We begin with a 64-residue helical minibinder and its target, the bacillithiol system protein YtxJ. How the two sit together is uncertain, because the starting design cannot be placed reliably on the target. Every structure and every change in binding here is computed by a model that evaluates predicted interfaces; none is measured.

Here is the target: MGFLDIFKTPRDIAKEEIVEVPWHVLGKMDQLDEIVEESKTKPIAIFKHSTRCGISRGVLKLLEKNYNLTDEQLKLYYLDLIQNRDISNEIASRFKVNHESPQMIVIKNGAVVHHDSHHSIEASHLEKFI

And here is the starting design: SERYYRLYREAHEFFKKNPEKFRKEFGAEKIKTLSDFDYWFDNMSDDELETFLKRFEKYLKENQ

Predicted starting complex, target first:
């Protein structure tokens, strides 16, 4: 069951593949400082999702279907970039990565070590950082 | 909505294939890369977005 499935009926959930992705919601600016610190001991990934973007919806579904990492291996954050434009803009400025949507960013030791955008986002790409 | 997501995908594809024509037709001279497009699209107000989508939809119908 994916993160967004909390808004679906039980019947809809029963028809879909069950996926439990350990999403951590990024919704406060101060969490970016926490992310930098956490990235010193394990990889941090930030998935930037746009509720305006039809590409984002499909990419999210495939990412959730194929995701198989634990919090101990990599900590995965979800950012609703439409509701959190300030955080999205700060990520681009602080980490020196041009904004794209959807976008996956991997951070180690306070720096971006990898980013994918649009249809290049795949869960398997995260495996090389653990 | 489905109309909204369809028009987004079509605008994104149109820009990818015809960036200079997109800039001229929609007064978007500063939008040169997909990053510029995504930033611009994500940062419009809801009213600006609806205005753009109506204009883009009309353009598609007139240029089919």
């Amino acid at each position: 069951m994916g993160f967004l499935d909390i808004f679906k009926t039980p019947r809809d959930i029963a028809k879909e593949e069950i996926v439990e992705v350990p999403w951590h919601v990024l919704g406060k600016m101060d969490q970016l400082d926490e992310i930098v610190e956490e990235s010193k001991t394990k990889p941090i990934a930030i998935f930037k999702h746009s509720t305006r973007c039809g590409i984002s919806r499909g990419v999210l579904k495939l990412l959730e279907k194929n995701y198989n990492l634990t919090d101990e291996q990599l900590k995965l954050y979800y950012l609703d970039l439409i509701q959190n434009r300030d955080i999205s803009n700060e990520i681009a400025s602080r980490f020196k990565v041009n904004h794209e949507s959807p976008q996956m960013i991997v951070i180690k030791n306070g720096a971006v070590v990898h980013h994918d955008s649009h249809h290049s986002i795949e869960a398997s790409h995260l495996e090389k950082f653990i | 909505s489905e109309r909204y997501y369809r028009l987004y995908r079509e605008a994104h594809e149109f820009f990818k294939k015809n960036p200079e024509k997109f800039r001229k037709e929609f007064g978007a001279e500063k939008i040169k890369t997909l990053s510029d497009f995504d930033y611009w699209f994500d940062n419009m107000s809801d009213d600006e977005l609806e205005t753009f989508l109506k204009r883009f939809e009309k353009y598609l119908k007139e240029n089919q």

## Y8T

Our first mutation, Y8T, shrinks a large aromatic residue in the binder's first helix. With no dependable starting pose, we cannot say what Tyr8 touches. The variant scores above the start and becomes the best design so far. Thr8 hydrogen-bonds to the backbone of target Arg52 and Gly54, suggesting that a small hydroxyl-bearing side chain fits where a ring is too bulky.

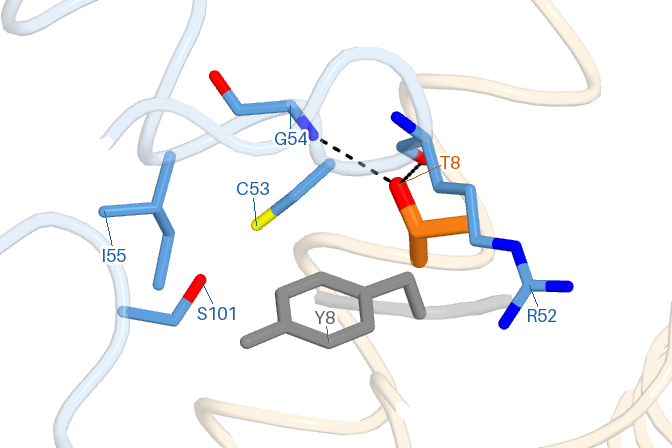
Y8T beside target Arg52 and Gly54, with the old side chain gray, the new one orange and target residues blue. Each close-up shows one of several predicted models, with close polar atoms joined by dashes; the text goes by what most predictions agree on, which may be fewer bonds.

## L34Q and F41I

Now we move to helix 3 for L34Q and F41I. Leu34 rests against target His118, while Phe41 hydrogen-bonds through its backbone to target Arg52. The calculation favors the pair, and both are carried forward.

Gln34 and Ile41 keep those contacts, but their neighbors shift. Binder Tyr39 now meets target His99, Asp42 bonds to target Ser50, and Asp38 approaches the like charge of target Glu100, while Tyr5 loses its bond to target Thr51. The helix may be settling differently, though we cannot credit either mutation alone.

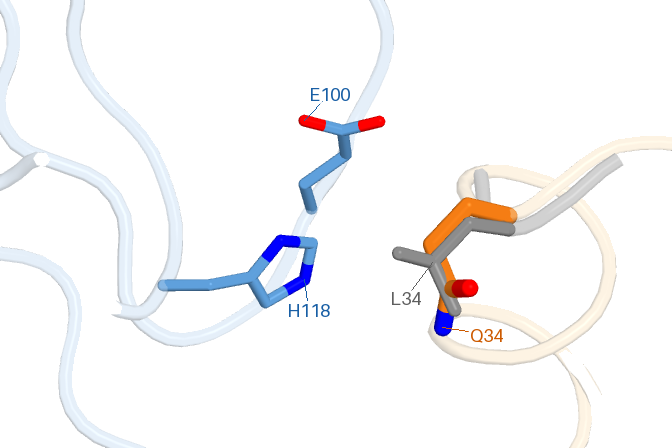
L34Q with target Glu100 and His118.

## D38H and M44I

Next come D38H in helix 3 and M44I in the following loop. Asp38 lies against target Glu100 and hydrogen-bonds to target His118 and the Ser101 backbone; the backbone of Met44 bonds to target Arg52. This variant scores far below the best design so far, and its placement becomes uncertain. Losing the aspartate's bonds is a plausible cause, but two things have changed at once.

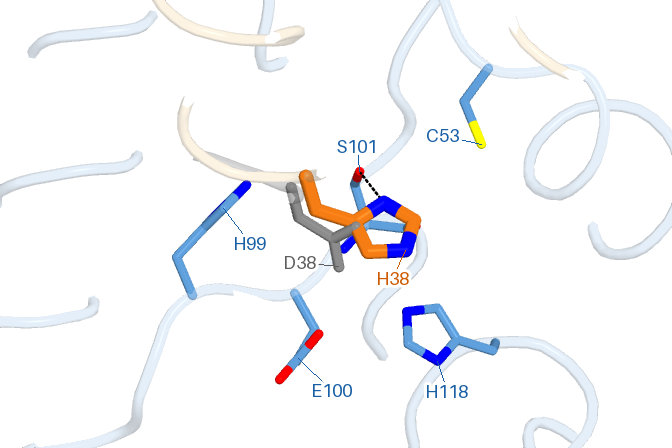
D38H among target Glu100, Ser101 and His118.

## D38K

D38K puts a positive charge near target Glu100, replacing the aspartate that bonds to Ser101 and His118. The result is expected to be a much weaker binder. No reliable pose emerges, which suggests that the aspartate's hydrogen bonds matter more than relieving the repulsion.

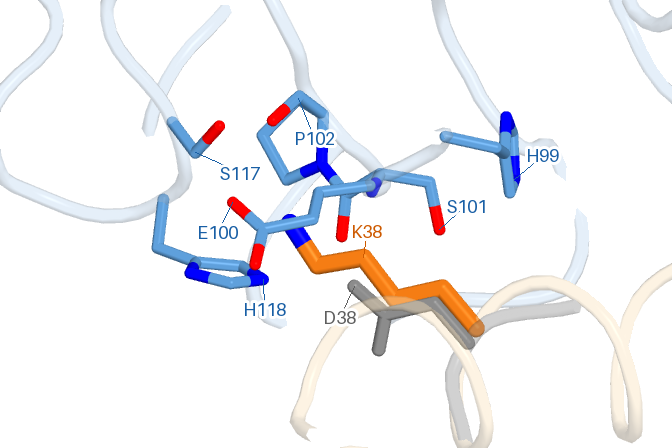
D38K laid onto the earlier design's pose, near target Glu100, Ser101 and His118.

## Q34L and D38S

Here Q34L restores leucine at a position touching target His118, and D38S shortens the residue bonded to that histidine and to Ser101. The calculation strongly disfavors the combination and finds no convincing way to dock it. Serine may be unable to bridge the aspartate's partners, although this pair does not isolate its effect.

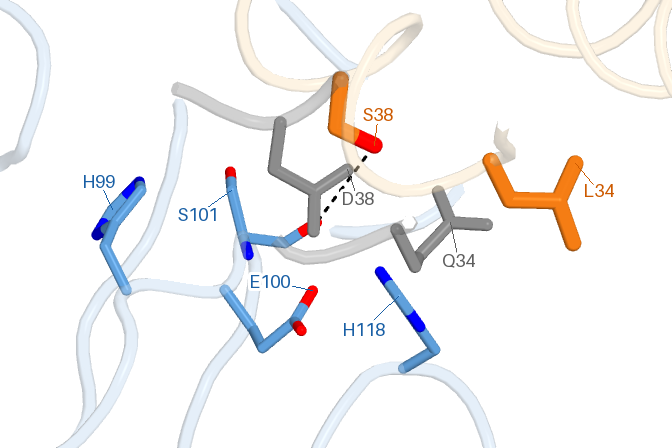
D38S and Q34L with target Glu100, Ser101 and His118.

## K30E

K30E reverses a charge in a binder loop, where Lys30 makes no lasting contact with the target. Predicted binding is essentially unchanged, so lysine stays. Glu30 finds no steady partner either, probably because this position lies outside the interface.

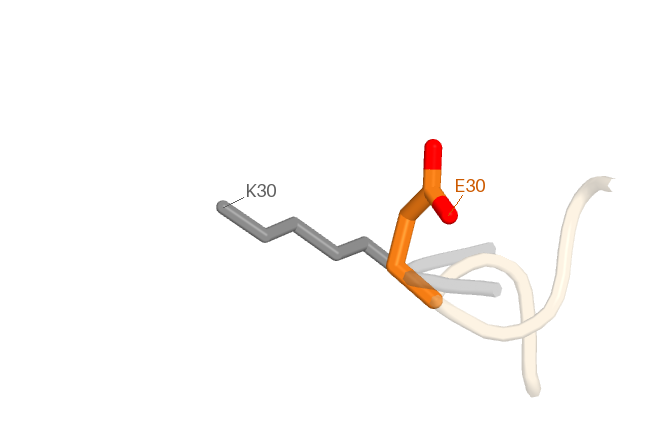
K30E, with no target residue near enough to draw.

## D38N

With D38N we keep the aspartate's shape but remove its charge, beside target Glu100, Ser101 and His118. This is expected to reduce affinity sharply, and the pose is no longer trustworthy. An amide turns one hydrogen-bond acceptor into a donor, so the site may need both carboxylate oxygens.

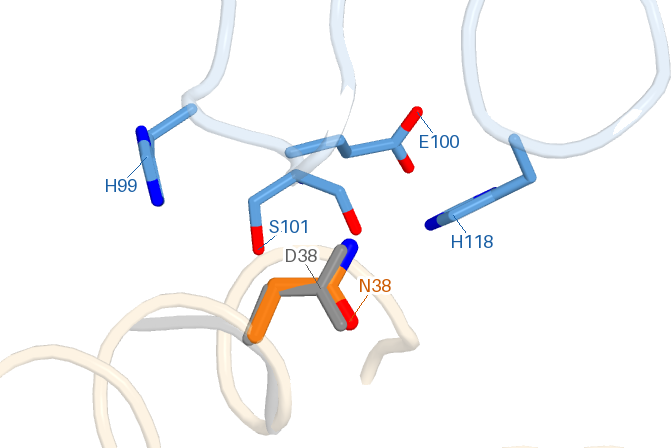
D38N overlaid on the earlier design's pose, with target Glu100, Ser101 and His118.

## R9I

Back in helix 1, R9I replaces an arginine that sits near another positive residue, target Arg57. The mutation is expected to enhance affinity, and we keep it. Ile9 nestles against target Gly54 and Ile55. Binder Tyr5 regains its bond to the Thr51 backbone and contacts target Arg52, which Thr8 releases. The gain likely combines less repulsion with a well-fitting nonpolar contact.

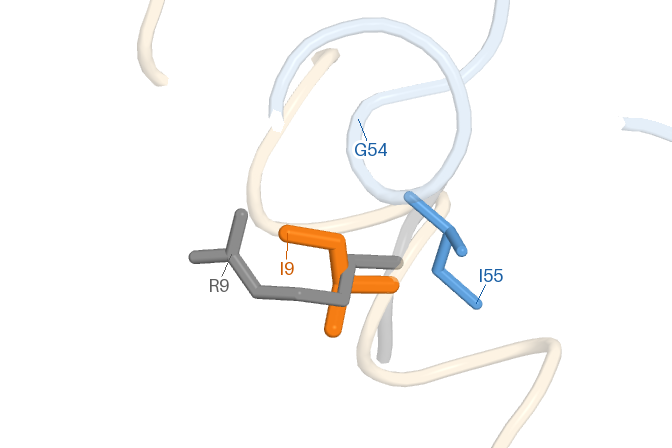
R9I next to target Gly54 and Ile55.

## N43D

N43D adds a negative charge to helix 3, where Asn43 only grazes target Arg52 and Arg85. It scores far below the best design so far. Asp43 does form a salt bridge with Arg85, but binder Asp42 loses its contact with target Leu81 and its bond to His99. The new bridge may come at the cost of displacing a more valuable neighbor.

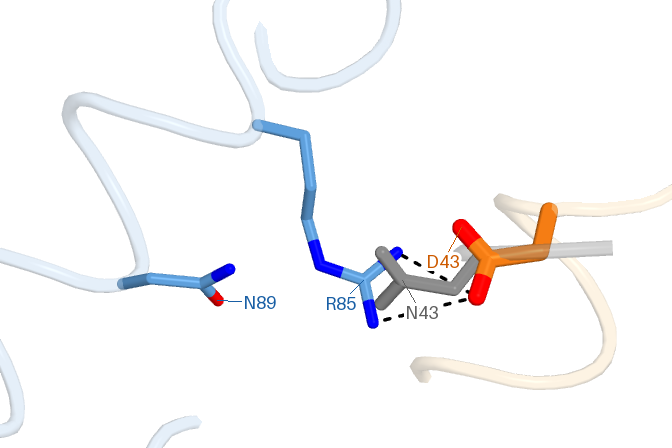
N43D with target Arg85 and Asn89.

## E2L

Near the start of helix 1, E2L replaces a glutamate that forms a salt bridge with target Arg57. The variant is expected to be a weaker binder. Leu2 hardly reaches the arginine, so apparently little compensates for the lost charge pair.

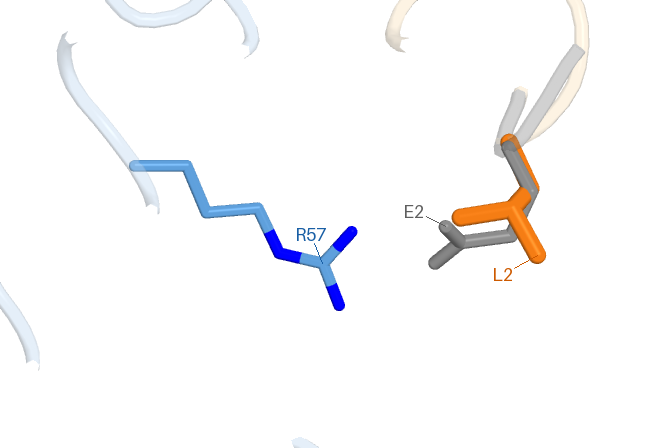
E2L beside target Arg57.

## D38E

What about keeping the charge and adding a carbon? D38E lengthens the side chain that bonds to target Ser101 and His118. It is heavily disfavored by the calculation.

Glu38 keeps both bonds, and binder Asn43 and Met44 even gain bonds to the target. In helix 1, however, Tyr5, Thr8 and His12 lose contacts with target Cys53, Gly54 and Ile55, respectively. The extra length seems to nudge the binder out of its seat.

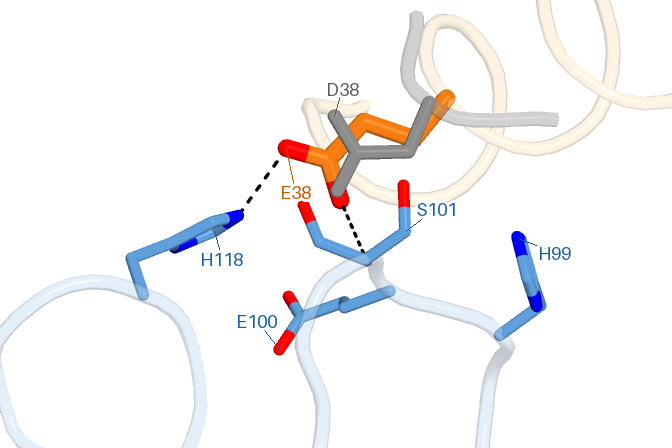
D38E among target His99, Glu100, Ser101 and His118.

## I41D

I41D makes a nonpolar helix 3 residue acidic, at a position whose backbone bonds to target Arg52. The variant scores about level with the best design so far, and we retain isoleucine. Asp41 makes the same bond, presumably because a main-chain contact depends little on the side chain.

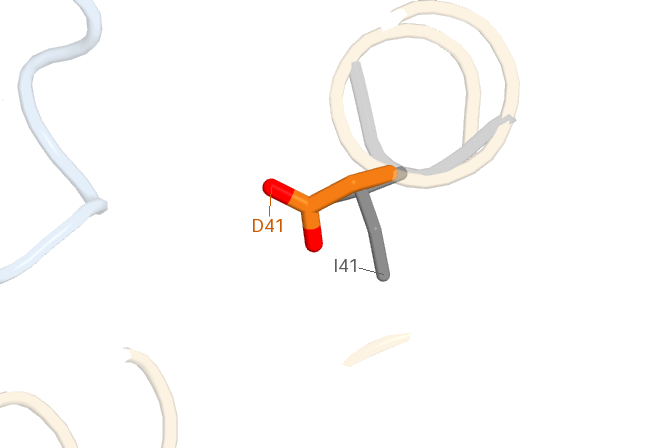
I41D, with no target residue within drawing distance.

## T8I

T8I keeps a branched side chain but removes the hydroxyl from Thr8, which bonds to the backbone of target Gly54. We get a large drop in predicted affinity. Ile8 presses against target Arg52 and Cys53 without that bond, and binder His12 loses its packing against target His118. As with tyrosine, the side chain is probably too large for this polar spot.

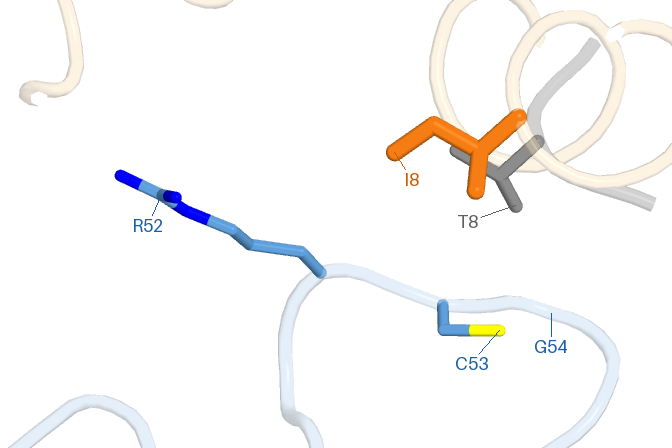
T8I beside target Arg52, Cys53 and Gly54.

## I9E

I9E introduces an acid where Ile9 covers target Gly54 and Ile55. The calculation disfavors it. Glu9 touches Ile55 but not Gly54, and the hydrogen bond from binder Thr8 moves from Gly54 to target Arg52. This patch appears to prefer a nonpolar partner to either charge.

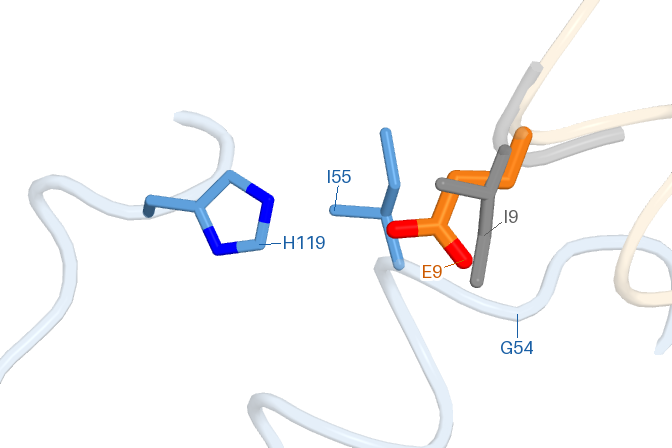
I9E with target Gly54, Ile55 and His119.

## I9L

I9L simply moves the branch point of the side chain lying on target Gly54 and Ile55. This variant scores below the best design so far. Leu9 touches both residues, and binder Thr8 gains contacts with target Arg52, so the contacts do not explain the decline. Isoleucine's particular shape may matter.

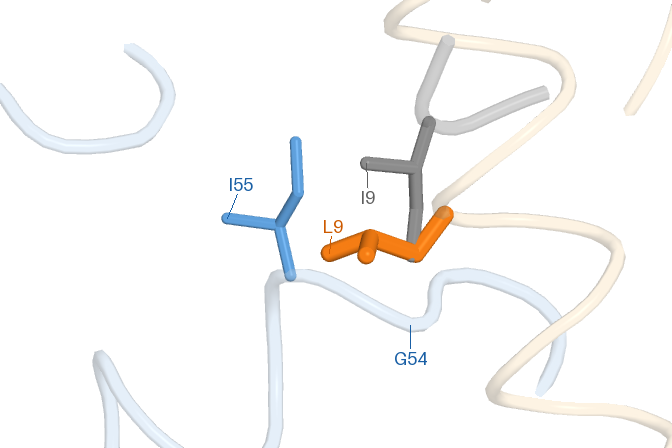
I9L against target Gly54 and Ile55.

## D46T

Over in helix 4, D46T replaces an aspartate that is salt-bridged to target Arg52. The mutation is expected to reduce affinity. Thr46 only brushes the arginine, consistent with the charge having made this contact useful.

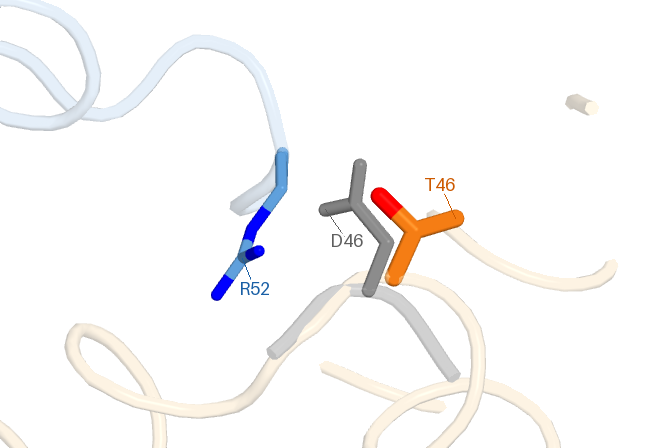
D46T near target Arg52.

## D38S

We now take D38S by itself, again replacing the aspartate bonded to target Ser101 and His118. It scores far below the best design so far, with no well-defined binding position. Serine therefore does the damage without Q34L, probably because it lacks both the reach and the charge.

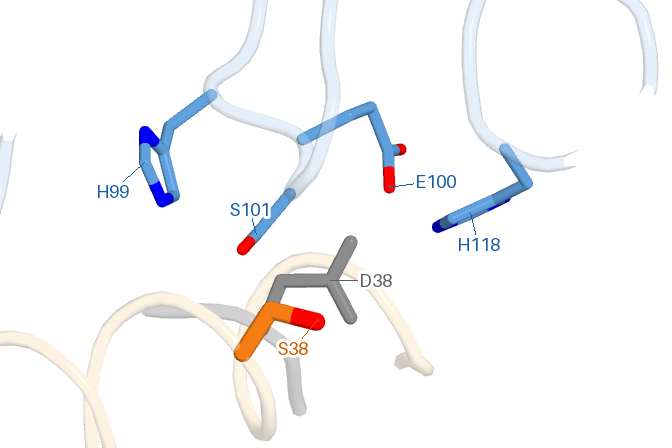
D38S with target His99, Glu100, Ser101 and His118.

## I9V and D42M

I9V trims the residue on target Gly54 and Ile55, while D42M replaces an aspartate in helix 3. Asp42 hydrogen-bonds to target Ser50, His99 and Ser101, lies against Leu81 and Ile82, and bonds through its backbone to Arg52 and Arg85. The pair is strongly disfavored by the calculation, and the binder cannot be placed with confidence. Methionine cannot reproduce that polar network, making it the likelier cause, but valine may contribute.

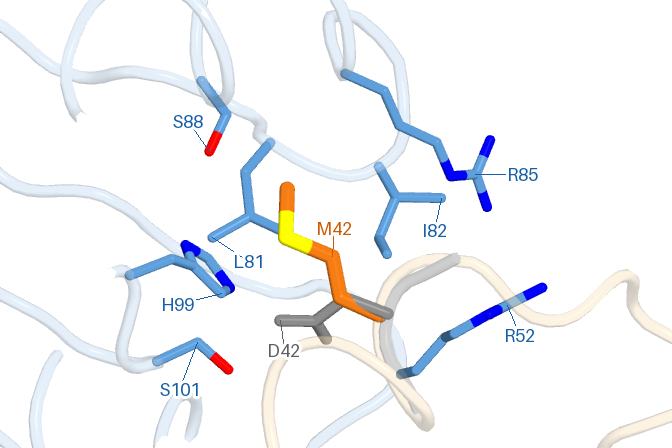
D42M laid onto the earlier design's pose, among target Leu81, Ile82, His99 and Ser101.

## T8S and Q34L

T8S removes a methyl group from the residue bonded to target Gly54, and Q34L changes the one resting on target His118. The calculation shows no clear preference, so neither is adopted. Both contacts survive, although binder Asp42 loses its backbone bond to target Arg52 and Asp38 sits less close to the charge of Glu100. Each mutation may be tolerated, or their effects may cancel.

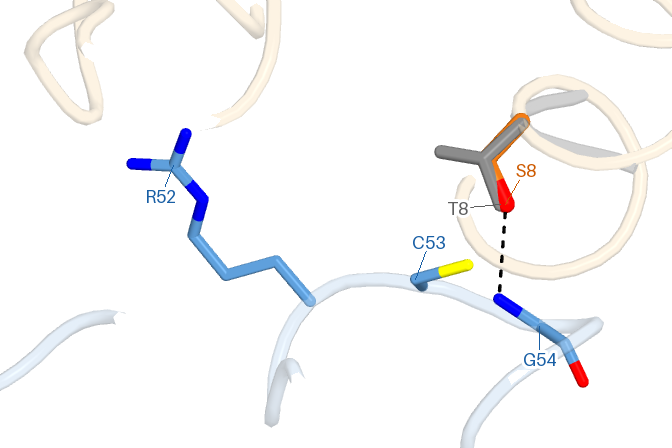
T8S beside target Arg52, Cys53 and Gly54.

## What YtxJ wants from a binder

The best design overall carries Y8T, R9I, L34Q and F41I. It scores far above the start and has a confidently predicted interface.

Its sequence is: SERYYRLTIEAHEFFKKNPEKFRKEFGAEKIKTQSDFDYWIDNMSDDELETFLKRFEKYLKENQ

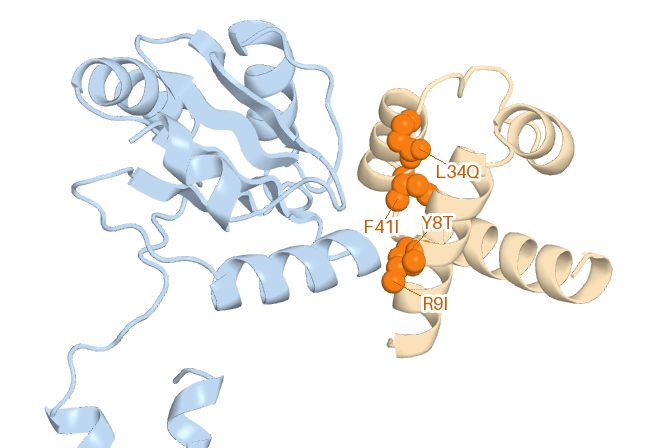
The final complex, with the target pale blue, the binder pale orange and side chains that differ from the start as orange spheres.

The predictions favor a precise polar core on binder helix 3. Position 38 needs aspartate to meet target Ser101 and His118, and even asparagine and glutamate fare badly. Asp42 also looks central, judging by its network, though it is never changed alone. Positions 34 and 41 appear more forgiving.

On helix 1, they favor a small hydroxyl-bearing residue at position 8, facing the target backbone, and isoleucine at position 9, over target Gly54 and Ile55, with binder Tyr5 and His12 packing on either side. Acids at binder positions 2 and 46 complement target Arg57 and Arg52.

What they disfavor is bulk at position 8, charge or even leucine at position 9, loss of either salt bridge, and aspartate at position 43. Against this target, a new contact has to be weighed against the ones it disturbs.